# Designing a minibinder for an AraC-like DNA-binding protein from Murimonas intestini

Target sequence: MNKIVKDILEYIEDNLDEELSLDRIAGKLCYTKYHINRLFSQETGTSIYKYIQTRRLSEAARKLSETDMPIVDIAYEAHYGSQQAFTQAFGSVYMCSPMAYRKMHAGCAVQIIERFGRLERAGGSSGFTGCMRGGMAA

Starting binder: MSEKEKEKEEKAKLIRKLFRLFFRAIGTIIVAIQNGGNKVLLERALEILEEASEVFAEVEKAMEEQGDHSDAPALESFKSDIQRLIEELRKKLQ

In silico complex, binder last:
């Protein structure tokens, strides 16, 4: 792994609930925005913003499983402007609402693993083809 | 706060750390899958899960020292899941 990409990933993890912007990451790590954005995409296949978004959703899943924190507060800690926007984004990744996720007590790895397996086997769902838009040969 | 309450809080802190590491790894795997099974991110997820396995050992030690095994059945399943993900990632990274 490239050292700059490792530095970006570690910074994001240490600051996930805080304000994160390309400017702040670049400034704190002493790199230019253009350089880090390009290098991160080359190494990981995704943008810094998309990575942060997905990581915040997995952190929200942890809070739903581990705590009794109100869903609206979890949404704001994940930096969504509304619970509705959060619910929509969470559903696109986890294929259920945050409330449904919490009720299933999805705090154990088994349910998460099984959901990935079901999404891949169910066909047509974004979960099984989310990384291969248009097929493997695309 | 009594000594017994402090010990319970310390175990709870370890369990929360374990959950944080696990969901950090899961989120990293999700991004990797969404991006063609990106090996850089899969390698990172493997490192995080290996750390989670070490923290799990600390949780097991805390349960033994406190004599409180009430969480053991759920935690044993969780340990199995961490081990299974580690094996799957090592296989994908070959």
């Amino acid at each position: 792994m490239n050292k700059i990409v490792k530095d970006i990933l570690e910074y994001i993890e240490d600051n996930l609930d805080e304000e994160l912007s390309l400017d702040r990451i670049a400034g704190k790590l002493c790199y230019t925005k253009y350089h880090i954005n390009r290098l991160f995409s080359q190494e990981t296949g995704t943008s810094i913003y998309k990575y942060i978004q997905t990581r915040r959703l997995s952190e929200a899943a942890r809070k739903l499983s581990e705590t009794d924190m109100p869903i609206v507060d979890i949404a704001y800690e994940a930096h969504y402007g509304s619970q509705q926007a959060f619910t929509q984004a969470f559903g696109s990744v986890y294929m259920c609402s945050p409330m449904a996720y919490r009720k299933m007590h999805a705090g154990c790895a088994v349910q998460i693993i099984e959901r990935f397996g079901r999404l891949e086997r169910a066909g047509g769902s974004s979960g099984f083809t989310g990384c291969m838009r248009g097929g493997m040969a695309a | 706060m009594s000594e017994k309450e402090k010990e319970k809080e310390e175990k709870a802190k370890l369990i929360r750390k374990l959950f944080r590491l696990f969901f950090r790894a899961i989120g990293t795997i999700i991004v990797a899958i969404q991006n063609g099974g990106n090996k850089v991110l899969l390698e990172r997820a493997l490192e995080i899960l290996e750390e989670a396995s070490e923290v799990f050992a600390e949780v097991e030690k805390a349960m033994e020292e406190q004599g409180d095994h009430s969480d053991a059945p759920a935690l044993e399943s969780f340990k199995s899941d961490i081990q299974r993900l580690i094996e799957e990632l090592r296989k994908k990274l070959q």

All structures and outcomes here come from computer predictions, not experiments.

## 1. R20A, F22I, F23R

In binder helix 1, R20 and F23 meet target R62, F23 also contacts S58, A61 and I112, and F22 touches A109. What does replacing all three do?

Prediction: A large loss. The binder shifts, A20 loses contact and I22 meets target F116. R23 keeps only R62, probably a poor exchange of hydrophobic packing for charge repulsion.

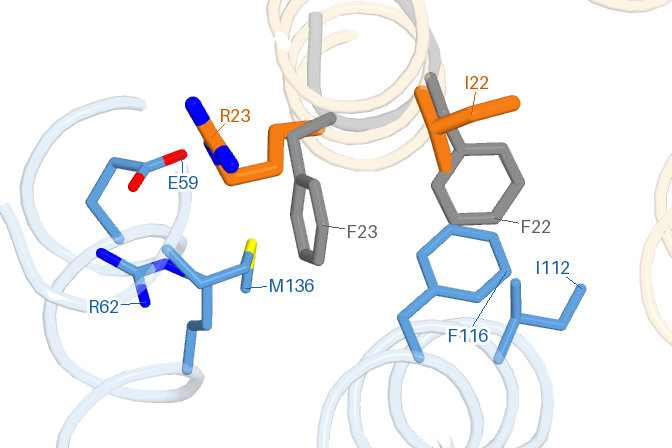
F23R and F22I near target R62, I112 and F116, with the old binder overlaid on the new pose (old side chains gray, new orange, target blue). Throughout, dashed lines are the polar contacts of just the one model drawn; the description keeps to bonds found in a majority of the models.

## 2. Q34N, N38I

Binder Q34 grazes target T54 and V93, while loop residue N38 hydrogen-bonds to the backbone of E43 and T44. Can a shorter amide and a hydrocarbon substitute?

Prediction: The loss is large. N34 loses contact, and I38 rests against target T44 and G45. Its inability to form those hydrogen bonds is a likely cause.

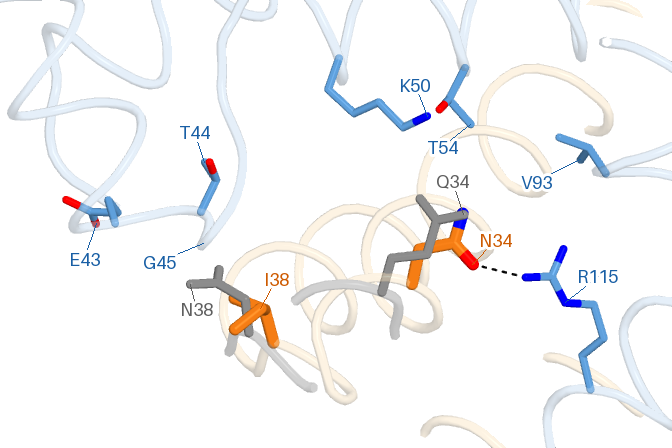
N38I and Q34N with target E43, T44, G45 and T54.

## 3. F23H, R84Y

Binder F23 lies against target A61, R62 and I112, and R84 in helix 3 brushes I113. How do histidine and tyrosine fare?

Prediction: A gain, making this the best design so far. The binder shifts; H23 keeps target A61, R62 and its backbone hydrogen bond to S58, while Y84 still brushes I113. A polar ring may suit position 23, but neither mutation is isolated.

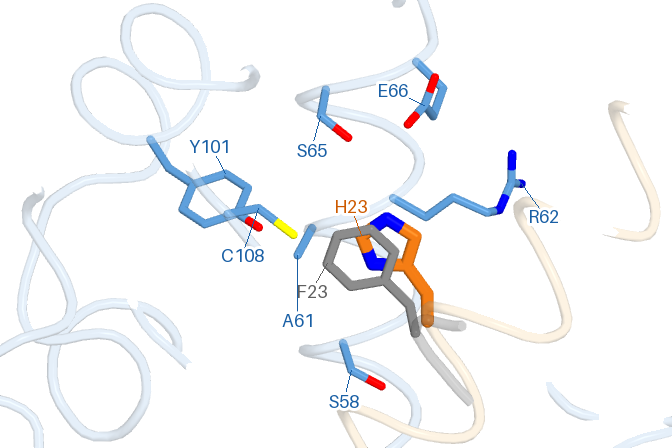
F23H among target S58, A61, R62 and S65.

## 4. V40W, R44F

In binder helix 2, V40 and R44 touch target M1, and R44 also reaches L9. What do aromatic rings bring?

Prediction: They bring a large loss. W40 contacts target M1 and N2, and F44 contacts L9 and E13. The rings may be too bulky for this edge.

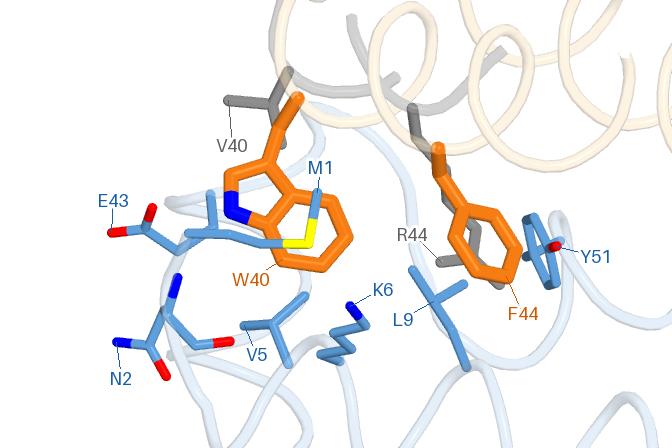
R44F and V40W near target M1, N2 and L9.

## 5. R20E, L89Q

Binder R20 sits against target R62, and L89 grazes F116. What follows from reversing one's charge and making the other polar?

Prediction: Little changes, and neither mutation is kept. E20 touches target R62 without a salt bridge, and Q89 loses contact, suggesting that neither position contributes much.

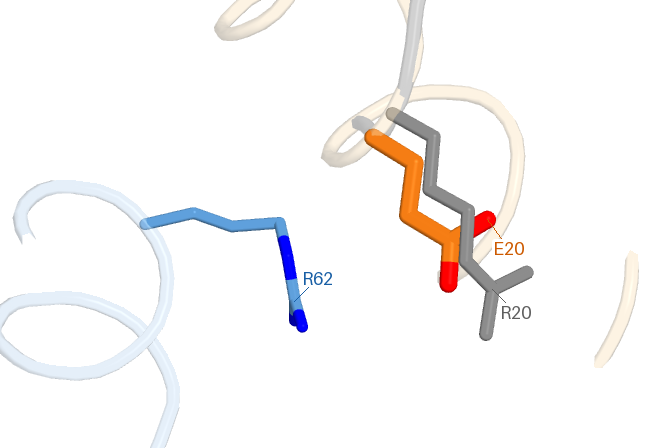
R20E beside target R62.

## 6. R24K, F78M

Binder R24 forms a salt bridge with target E13 but lies near positively charged R55; F78 has no stable contact. Do these conservative swaps matter?

Prediction: Yes, they give a gain and are carried forward. K24 touches both target residues without the salt bridge or the close repulsion, and M78 grazes A106. Easing that repulsion may help.

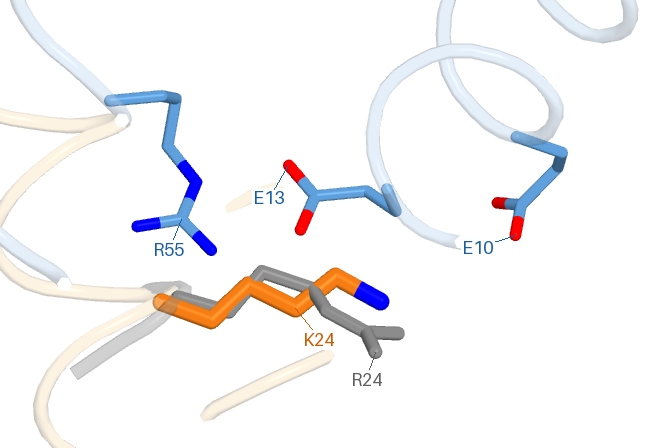
R24K with target E10, E13 and R55.

## 7. L41I, E88N

Binder L41 rests on target T44, while E88 has no lasting partner. What happens with isoleucine and asparagine?

Prediction: A loss. I41 keeps target T44 and N88 stays free, but binder R44 loses a salt bridge to target E10. Branching near the backbone may disturb helix 2.

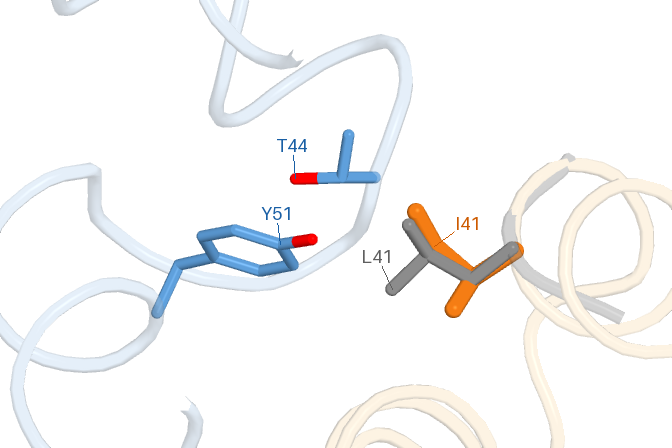
L41I near target T44 and Y51.

## 8. K24Y, N38Y, Y84R

Binder K24 touches target E13 and R55, N38 bonds to the E43 and T44 backbone, and Y84 now contacts V110 and hydrogen-bonds to E114. How does this combination fare?

Prediction: It suffers a large loss. The binder shifts, Y24 keeps the same neighbours and R84 only brushes target I113. Y38 covers E43 to G45 without the backbone bonds, a probable cost.

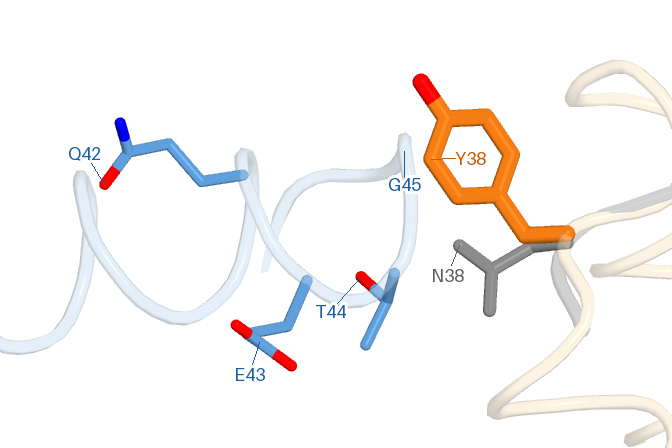
N38Y beside target E43, T44 and G45.

## 9. I26T, D81G, E88Y

Binder I26 meets target A109 and I113, D81 meets V110, and E88 is free. What if two shrink and one grows?

Prediction: The result is about even, and the variant is set aside. T26 and G81 lose contact, while Y88 grazes target E120. A new hydrogen bond from binder H23 to target Y101 may compensate.

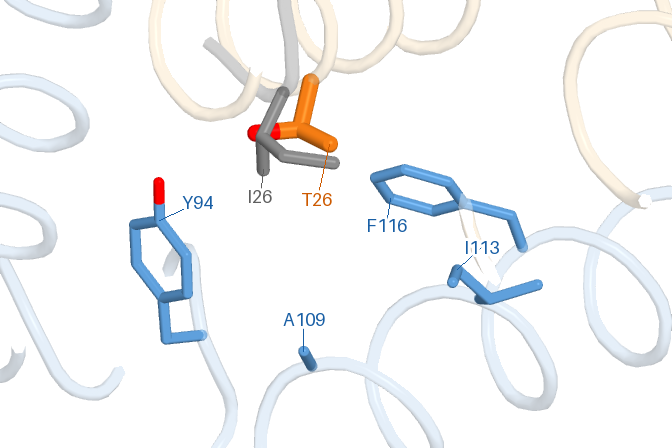
I26T near target A109, I113 and F116.

## 10. G27W, V40H

Binder G27 lies close to target T54, R55 and S58, and V40 touches M1. What do larger side chains do?

Prediction: A large loss, with no reliable placement of the binder. Tryptophan probably cannot fit where glycine faces the target helix, though H40 may share the blame.

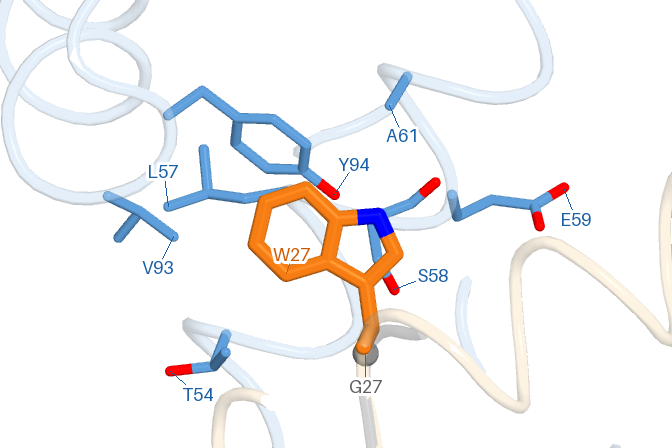
G27W near target T54, L57 and S58, with the variant overlaid on the earlier pose.

## 11. R16D, L41I, D81E

Binder R16 brushes target E66, L41 touches T44, and D81 touches V110. How do two acidic replacements and an isoleucine perform?

Prediction: They produce a loss. D16 puts negative charge near target E66, which probably repels it, and E81 only grazes V110. I41 keeps T44, but binder R44 again loses its bridge to E10.

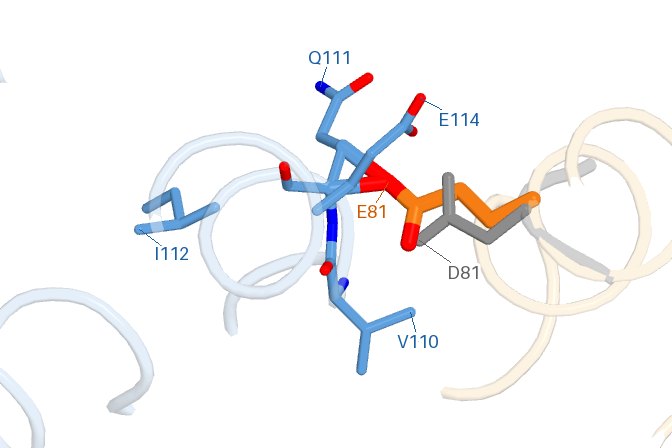
D81E near target V110 and E114, with the old binder overlaid on the new pose.

## 12. K24Y, N38Y, Y84V

Binder K24 contacts target E13 and R55, N38 holds the E43 and T44 backbone, and Y84 meets V110 and E114. Does valine at 84 change how the tyrosine pair fares?

Prediction: The loss is again large. The binder shifts, V84 meets target I113, and Y38 lacks the backbone bonds. The shared tyrosines are the likely culprits, although both variants also remove Y84.

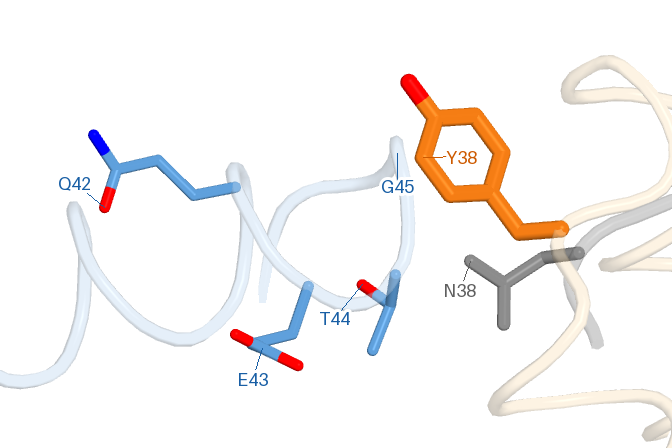
N38Y with target Q42 to G45.

## 13. H23Q, K24T

Binder H23 touches target A61 and R62 and hydrogen-bonds with S58 and S65; K24 touches E13 and R55. Can other polar residues stand in?

Prediction: A large loss follows. T24 gains a hydrogen bond to target R55, but Q23 retains only R62. As with arginine earlier, a flexible chain seems a poor replacement for a ring.

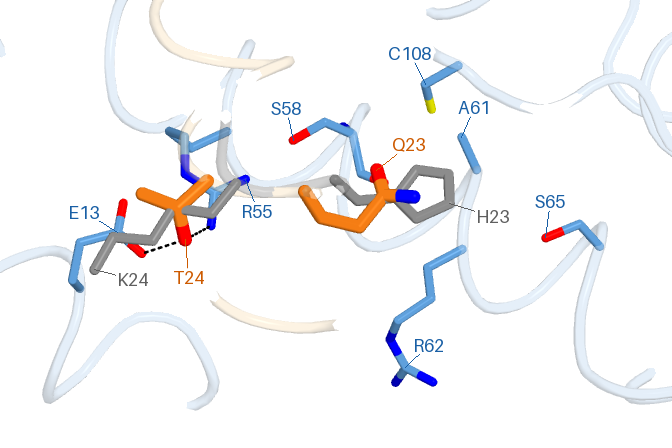
H23Q and K24T with target E13, R55, S58, R62 and S65.

## 14. F19Y, V31A, I33V

In binder helix 1, F19 meets target R62 and E66, V31 meets T46, Y51 and T54, and I33 meets I113 and F116. What do an added hydroxyl and two trims achieve?

Prediction: A gain, and this becomes the best design so far. Y19 adds target S65, A31 gives up T46, and V33 contacts F116 and L119. Binder Q34 now hydrogen-bonds to target T54, perhaps because smaller neighbours let the helix settle.

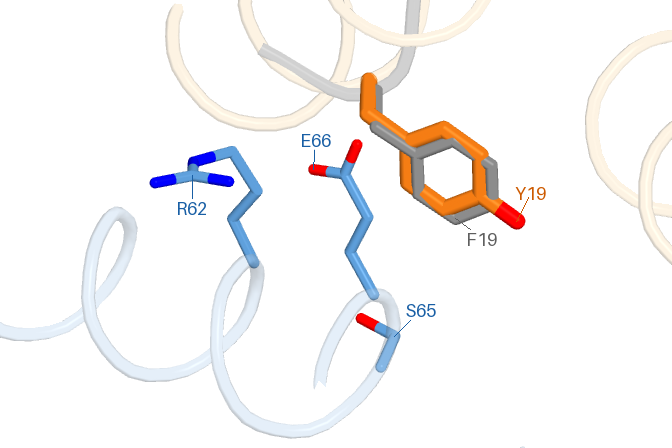
F19Y beside target R62, S65 and E66.

## 15. K24P, Y84H

Binder K24 lies against target E13 and R55, and Y84 now rests on I113. What is the effect of proline and histidine?

Prediction: The variant shows a large loss. H84 keeps target I113, but P24 loses E13. Proline lacks a backbone NH and probably distorts helix 1.

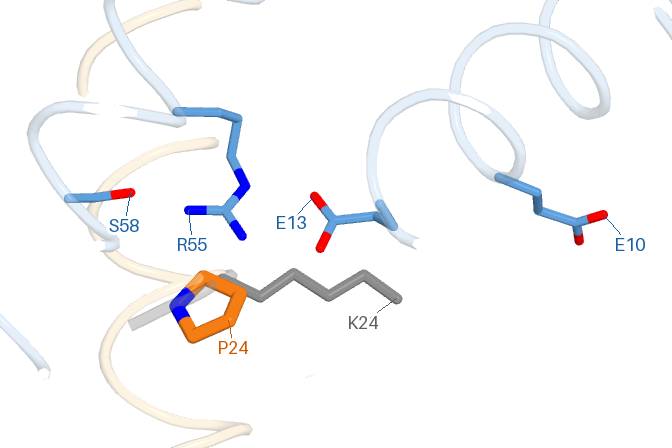
K24P near target E13, R55 and S58.

## 16. A31E, L42R

Binder A31 touches target Y51 and T54, while L42 grazes F116. How do charges fare here?

Prediction: A loss. E31 gains a salt bridge to target K50 and hydrogen bonds to T46 and T54, and R42 loses contact. Binder Q34 and N35 give up their bonds to those threonines, so E31 may merely displace good partners.

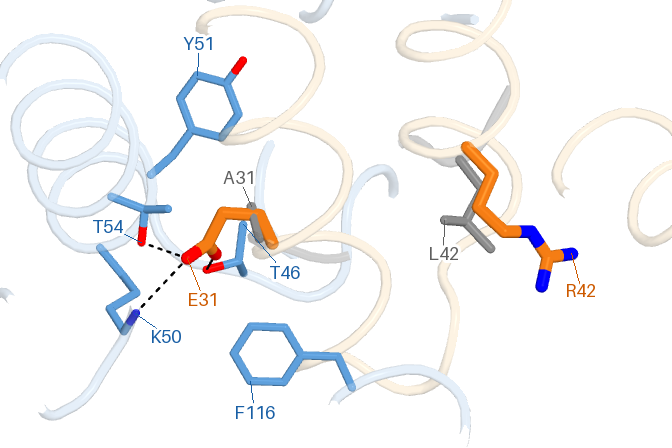
A31E and L42R with target T46, K50, T54 and F116.

## 17. F22Y, R44Y

Binder F22 touches target A109; R44 touches M1 and L9 and pairs with E10. What do tyrosines change?

Prediction: Essentially nothing, so neither is adopted. Y22 grazes target A109, and Y44 keeps M1 and L9. The salt bridge appears dispensable, and a ring at 44 tolerable, pointing toward W40 in variant 4.

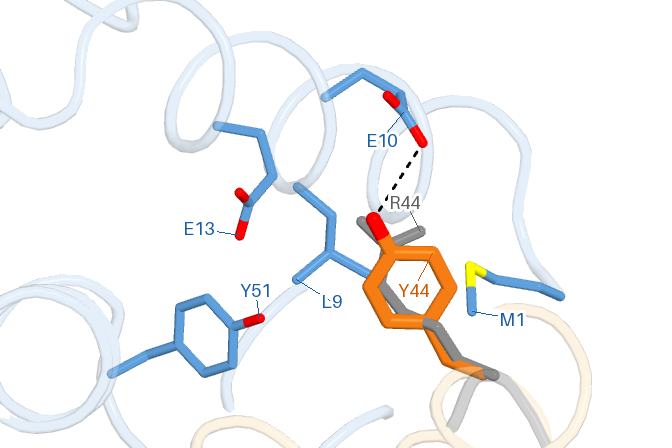
R44Y near target M1, L9 and E10.

## 18. F22Y, A62R, Q83E

Binder F22 contacts target A109, while A62 and Q83 have no steady partners. Does this set make a difference?

Prediction: No appreciable change, and it is not kept. None of the new residues holds a target contact, suggesting that F22's packing matters little.

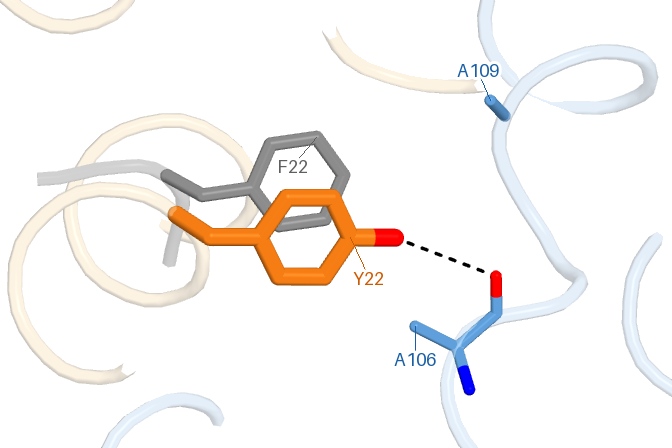
F22Y near target A106 and A109.

## What this target wants

Variant 14 is the best design overall, a large predicted gain over the start. It carries F19Y, F23H, R24K, V31A, I33V, F78M and R84Y.

Final binder: MSEKEKEKEEKAKLIRKLYRLFHKAIGTIIAAVQNGGNKVLLERALEILEEASEVFAEVEKAMEEQGDHSDAPALESMKSDIQYLIEELRKKLQ

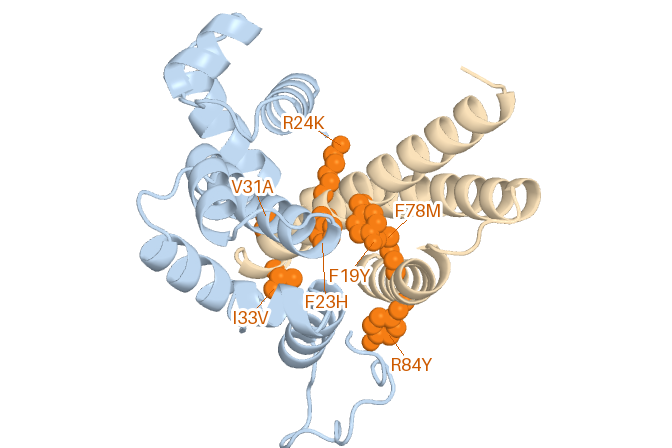
The final complex, with the target pale blue, the binder pale orange and side chains changed from the start as orange spheres.

Binder helix 1 carries most of the interface. The predictions favor rings at 19 and 23 against target R62 and S65, lysine at 24 beside E13 and R55, and small residues at 27 and 31 near T54. Hydrophobic I30 covers target V93, Y94 and I112, and V33 covers F116 and L119. Binder Q34, N35 and N38 supply hydrogen bonds to target T54, T46 and the backbone of E43 and T44. In helix 2, keeping V40 and L41 is favored.

The predictions disfavor flexible chains at 23, proline at 24, bulk at 27 or 40, replacing N38, and acids at 16 or 31. Because the mutations came in groups, each preference remains an inference.